Student: A lysine stands out among the valines and acidic residues of this site on small ribosomal subunit protein bS20 from Holospora. How does the nanobody meet it? Numbering runs sequentially along each chain, without an antibody scheme.

The target is: MPYHISAKKRLRRDARVRQQNHSNLHRLRTFLKKTRQVLSASSDVVDLNEAQKEVRLTQSIIAKSAAKKIIHPRSAARRISRLMKKLNAIAS

The starting nanobody is: DVQLVESGGGLVQPGGSLRLSCAASESIAGLNMLAWYRQGPGEQRELVAVIYLSGAANYADSVKGRFTISRDNAKNMVYLLMSNLRPEDTAVYYCNRLDEEPWGQGTQVTVSS

Modelled complex:
Amino acid sequence: MPYHISAKKRLRRDARVRQQNHSNLHRLRTFLKKTRQVLSASSDVVDLNEAQKEVRLTQSIIAKSAAKKIIHPRSAARRISRLMKKLNAIAS
Amino acid sequence: DVQLVESGGGLVQPGGSLRLSCAASESIAGLNMLAWYRQGPGEQRELVAVIYLSGAANYADSVKGRFTISRDNAKNMVYLLMSNLRPEDTAVYYCNRLDEEPWGQGTQVTVSS
């Protein structure tokens, strides 16, 4: 009995997974860029509550990306910590 | 990517009014932060107004009480109503999703006596 996927089927599966991972990583990078831009926009113009909403959305996306193995859990924790530091600096 | 095209600039006298328009290539109904920036000669681009999905807005101190940002989600439009214009308001005005590339061409506003 065969115990493995044929080379052609495996190649097609690997290509599909690679494309989906690339798309998910692009989405994560887009949200990270947006949140950095929101946090670096003038703190005397952008409302703190709206910046907090953006940070919370991006935290959720980081957590989902770690759960999907798009990024390592330690990378997710580090990114969340950096976002919270920037948000706290604006809030003080 | 949402593309934003600015229009409505021109030459105006001090104390005058002007309304800038920003046409979006896609729906803005889900976009929380839409903004107007301006860049004067030899200056850095500065954020002058932001409008949120709720309809609330914030302004730079230099334009508070004189400028009004608004959005029309049905028409995919963002506006900047400028009143009591001053020579220091002379700049290229840009519509953006908050410091996102690419920037549009902008629309020139010149306030000159």

Tutor: All structures and binding effects here are predictions, not measurements. Target Lys34 forms a salt bridge with binder Glu100 and a hydrogen bond with the backbone of binder Arg97, whose positive charge lies close by. Elsewhere, binder Met33 rests against target Val38 and Glu50, and framework Leu47 against target Val45.

Student: What do Y52R and Y59I, both in CDR2, do in the opening round?

Tutor: Predicted binding is reduced. Binder Tyr52 originally lies against target Asp47 and Glu50 and hydrogen-bonds to the Asp47 backbone, while binder Tyr59 only grazes target Asp44 and Val45. The variant has no reliable pose, so its contacts are unknown.

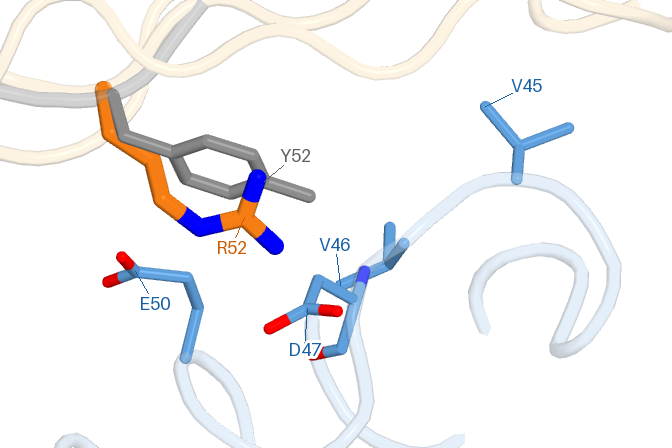
Y52R is overlaid on the earlier pose, with the old side chain gray, the new one orange, and target residues including Asp47 and Glu50 blue. Throughout, dashed lines are the polar contacts of just the one model drawn; only those that persist from model to model count as bonds in the text.

Student: What about S54W with Y59R?

Tutor: That pair comes out behind in the prediction. Binder Ser54, also in CDR2, just brushes target Glu50, so both substitutions are peripheral. Those faint contacts do not explain why the variant cannot be placed with confidence.

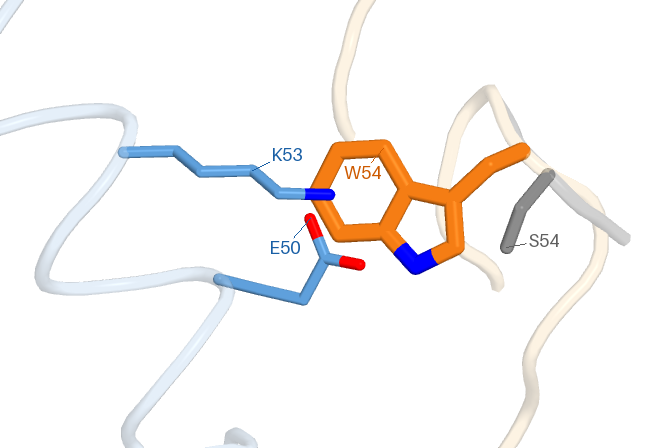
S54W is overlaid on the earlier pose near target Glu50 and Lys53.

Student: And Y59D with D99H?

Tutor: The modelled interface deteriorates, and the pose becomes uncertain. In CDR3, Asp99 touches target Gln37 and bonds to it through its own backbone, which histidine could also do. Aspartate at binder position 59 might repel target Asp44, but neither substitution is tested alone.

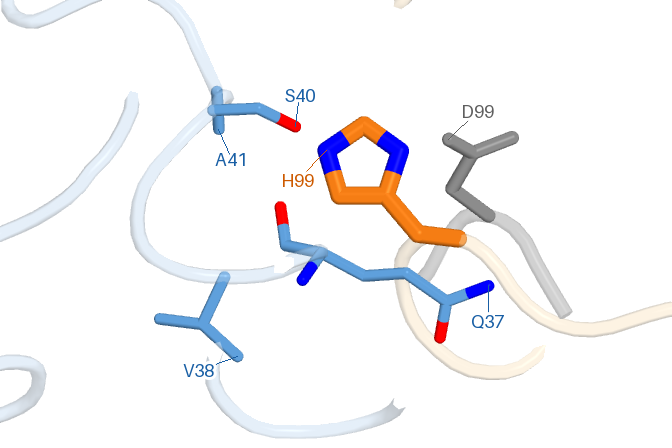
D99H appears beside target Gln37, Val38 and Ala41.

Student: How do Y52S and E100D fare?

Tutor: They fall behind the starting design in the prediction, with no dependable pose. Both shorten a contacting side chain. Serine may leave target Asp47 and Glu50 uncovered, and aspartate, though still negative, may reach target Lys34 less easily.

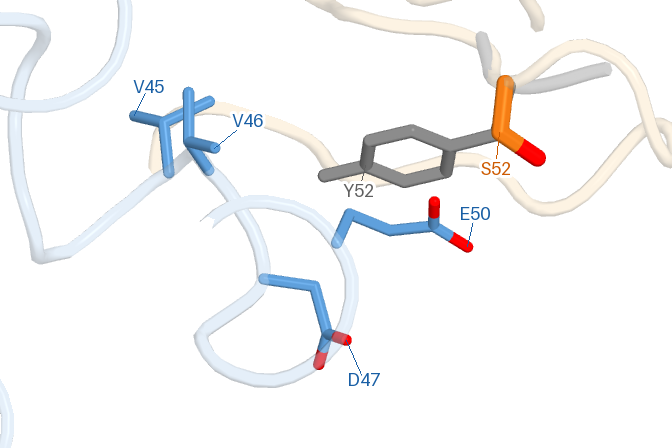
Y52S is superimposed on the earlier pose beside target Asp47 and Glu50.

Student: What happens with Y52Q and N58T?

Tutor: Predicted binding drops. In CDR2, Asn58 leans on target Val45, and branched threonine may fit differently there, while glutamine lacks the flat ring of binder Tyr52. Without a trustworthy pose, these remain guesses.

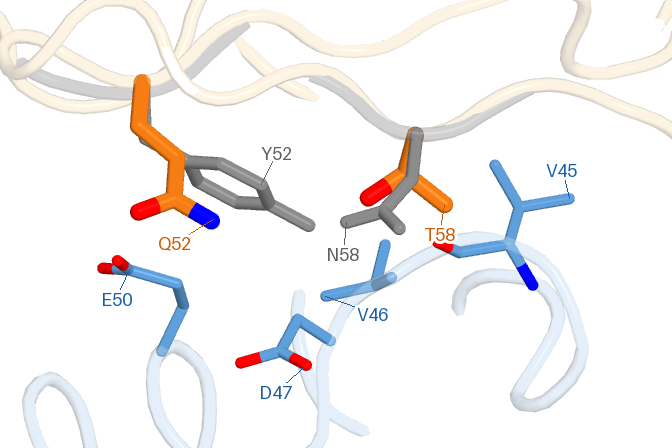
Y52Q and N58T are laid onto the earlier pose near target Val45, Asp47 and Glu50.

Student: And Y59F together with L98Y?

Tutor: Here the modelled interface deteriorates. Leu98 in CDR3 nestles against target Val38, Ala41 and Val46, a patch of small nonpolar side chains. Tyrosine may be too bulky for it, although the variant's placement is unresolved.

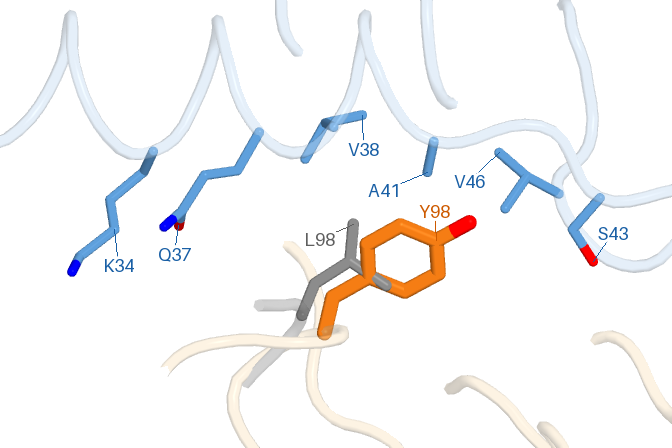
L98Y is shown with target Val38, Ala41 and Val46.

Student: What about Y59L and L98G?

Tutor: Predicted binding is reduced, and no convincing pose emerges. Glycine has no side chain to cover that nonpolar patch, and it may also loosen CDR3. The contribution of binder position 59 cannot be separated out.

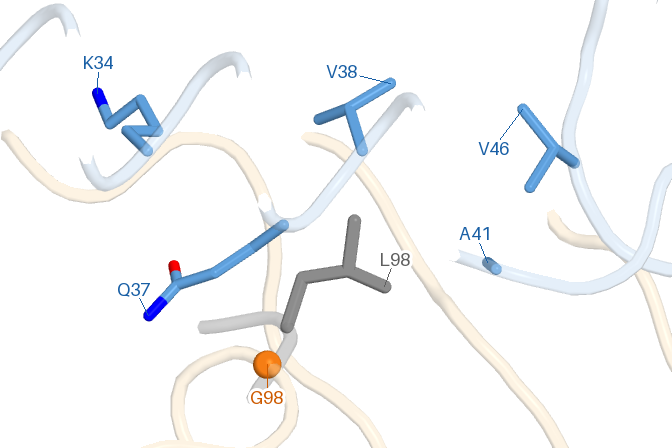
L98G is drawn near target Val38, Ala41 and Val46.

Student: How does the round with L98D and E100Q go?

Tutor: It comes out behind in the prediction, so the starting design remains the incumbent. The pose is unclear, but aspartate would bring a charge to the nonpolar patch, and neutral glutamine cannot keep the salt bridge to target Lys34.

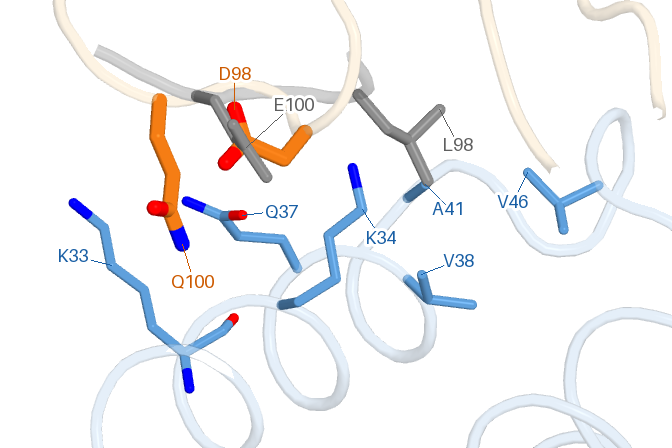
L98D and E100Q are overlaid on the earlier pose near target Lys34, Val38 and Val46.

Student: What do N32R and L98I do?

Tutor: The modelled interface improves, and both substitutions pass into the new incumbent. In CDR1, Asn32 offers a hydrogen bond to target Glu50. Arginine instead forms salt bridges with target Glu50 and Glu54, bonds to the Glu50 backbone and reaches target Leu57. A long, positive side chain plausibly suits this acidic stretch of helix.

Binder Ile98 keeps only target Val38 from leucine's patch, while binder Met33 picks up target Val46. Arginine's contacts are suggestive, but the credit belongs to the pair.

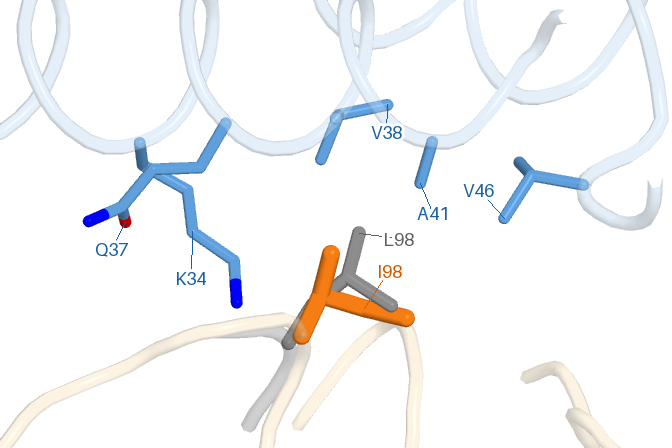
L98I appears with target Val38, Ala41 and Val46.

Student: From there, what about I98D and D99N?

Tutor: Predicted binding is sharply reduced, with no reliable pose. In the incumbent, Ile98 touches target Val38 and the Asp99 backbone bonds to target Gln37. Burying aspartate against valine is probably costly, though asparagine may contribute too.

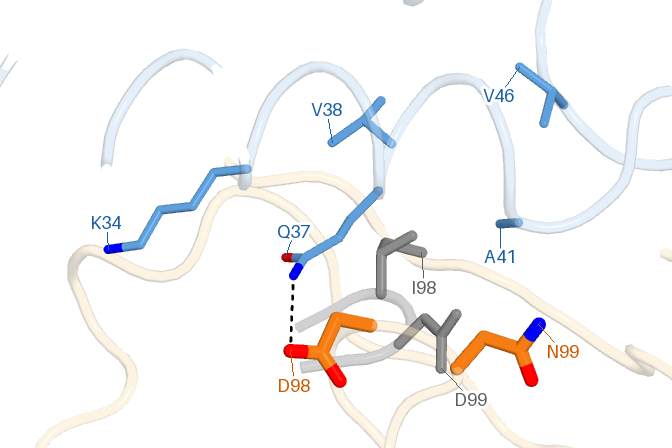
I98D and D99N are shown beside target Gln37 and Val38.

Student: And M33F with L53I?

Tutor: This variant comes out far ahead in the prediction and becomes the incumbent. In CDR1, Met33 contacts target Val38, Val46 and Glu50, whereas Phe33 lies against Lys34, Val38 and Glu54. Its rigid ring may fit well between the valine and the carbon stems of those charged residues. Binder position 53, in CDR2, has no consistent contact before or after, though an indirect effect is possible.

Binder Arg32 also shifts. It leaves target Glu50 and Leu57, keeps Glu54, settles against Phe31, and hydrogen-bonds to Thr35 and the Phe31 backbone. A residue can thus change partners without being substituted.

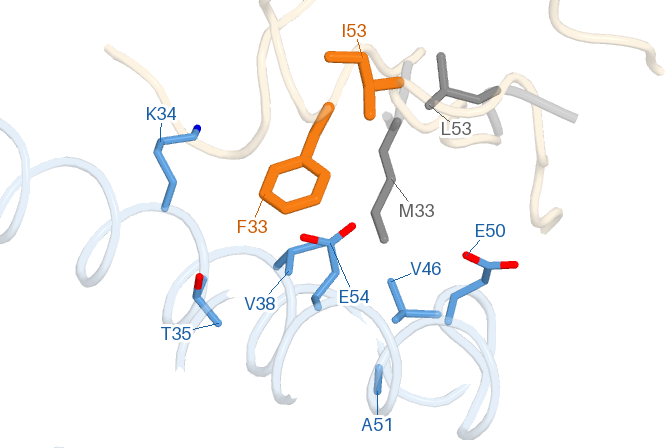
M33F and L53I are drawn with target Lys34, Val38, Glu50 and Glu54.

Student: What follows from Y52D and R97L?

Tutor: The modelled interface deteriorates badly, leaving the pose in doubt. Binder Tyr52 now rests on target Glu50, which aspartate could repel. Binder Arg97 bonds to target Lys34 through its backbone, so that contact says little about leucine's effect.

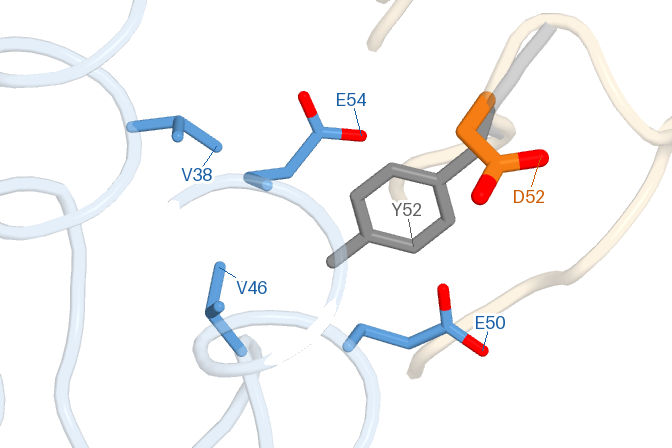
Y52D is overlaid on the earlier pose near target Glu50 and Glu54.

Student: How about R97K and I98M?

Tutor: They land far behind the incumbent in the prediction. Binder Lys97 preserves the backbone bond to target Lys34. The incumbent's Ile98 now has its own backbone bond to Lys34 and touches target Gln37, and Met98 trades these for packing against target Lys34 and Val46.

Binder Tyr52 regains its bond to the target Asp47 backbone, but binder Arg32 loses its hydrogen bonds to target Phe31 and Thr35, and binder Phe33 leaves Lys34. Chemically mild changes in CDR3 appear to disturb CDR1.

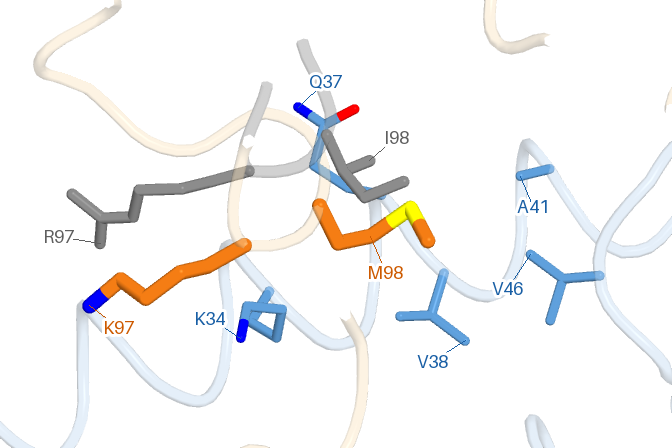
R97K and I98M appear beside target Lys34, Gln37 and Val46.

Student: What do F33G and N58G give?

Tutor: A large reduction in predicted binding, and no dependable pose. The incumbent's Asn58 lies along target Val45, Val46 and Asp47, hydrogen-bonding to both the side chain and backbone of Asp47. The glycines remove that amide and the binder's Phe33 ring, probably weakening separate parts of the interface at once.

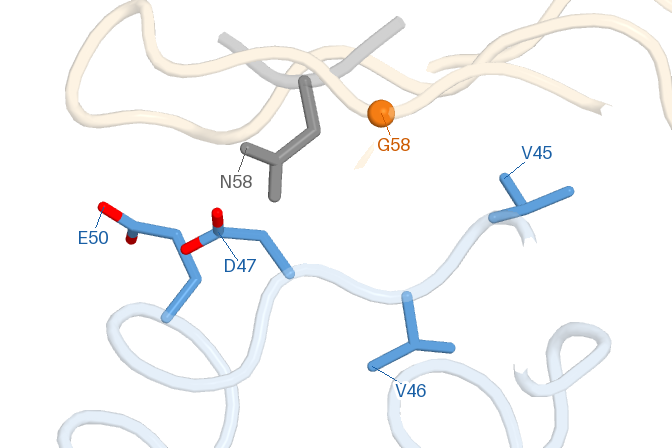
N58G is shown with target Val45, Val46 and Asp47.

Student: And F33Y with Y52W?

Tutor: The pair comes out behind in the prediction. Binder Tyr33 keeps target Val38 and Glu54 and exchanges packing against Lys34 for a bond to its backbone. Binder Trp52 spreads beyond target Glu50 to Val38, Val46 and Glu54.

However, binder Arg32 moves from target Phe31 and Thr35 to lie against Glu54 and Leu57, and binder Arg97 brings its charge near target Lys34. These shifts may outweigh the larger rings' added contact.

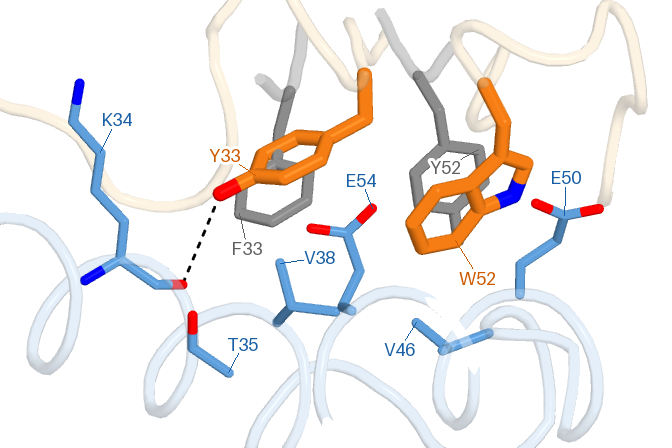
F33Y and Y52W are drawn among target Lys34, Val38, Glu50 and Glu54.

Student: What happens with R32G and N58G?

Tutor: Predicted binding falls steeply. Glycine cannot reproduce binder Arg32's reach to target Phe31, Thr35 and Glu54, or binder Asn58's side-chain contacts along the target loop. Losing both may explain why no clear pose emerges.

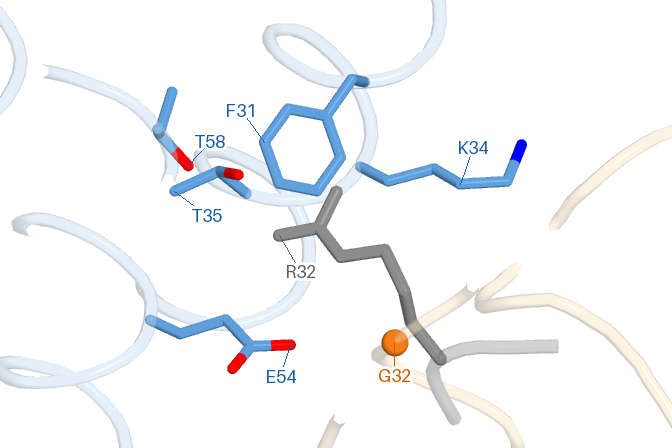
R32G appears near target Phe31, Thr35 and Glu54.

Student: And R32K with Y52R?

Tutor: The modelled interface deteriorates greatly, and the pose is unreliable. Lysine retains the charge but lacks arginine's flat, hydrogen-bonding guanidinium group, which may matter beside target Phe31 and Thr35. Arginine at binder position 52 could in principle pair with target Glu50, yet neither variant carrying it is favored.

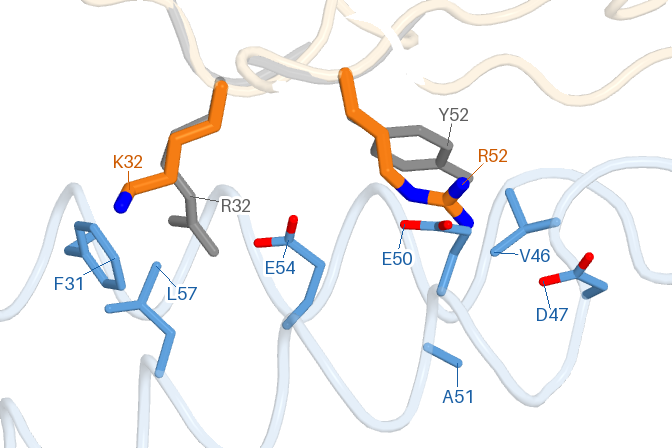
R32K and Y52R are laid onto the earlier pose near target Phe31, Glu50 and Glu54.

Student: Which design leads overall?

Tutor: The one carrying N32R, M33F, L53I and L98I. It comes out far ahead of the start in the prediction and has a confidently modelled interface, although its framework Asp61 sits near the like charge of target Asp44.

Its sequence is: DVQLVESGGGLVQPGGSLRLSCAASESIAGLRFLAWYRQGPGEQRELVAVIYISGAANYADSVKGRFTISRDNAKNMVYLLMSNLRPEDTAVYYCNRIDEEPWGQGTQVTVSS

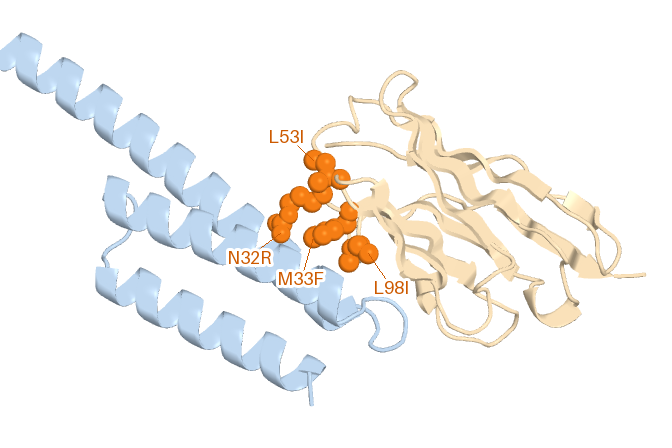
The whole final complex shows the target in pale blue and the binder in pale orange, with side chains that differ from the start as orange spheres.

Student: So what does this target want from a binder?

Tutor: Against the target's helices, the predictions favor arginine at binder position 32, reaching Phe31, Thr35 and Glu54, and phenylalanine at 33, covering Lys34, Val38 and Glu54. In CDR2, they favor keeping Tyr52 against target Glu50 and the Asn58 amide along the target loop from Val45 to Asp47. In CDR3, they favor a branched nonpolar residue at 98, backbone bonds to target Lys34 and Gln37, and glutamate at 100 to pair with that lysine.

They disfavor variants with glycine at contacting positions, aspartate at 98, or any tested replacement for binder Tyr52, and even conservative swaps can carry a cost. Since every round pairs substitutions, these preferences for individual positions remain inferences.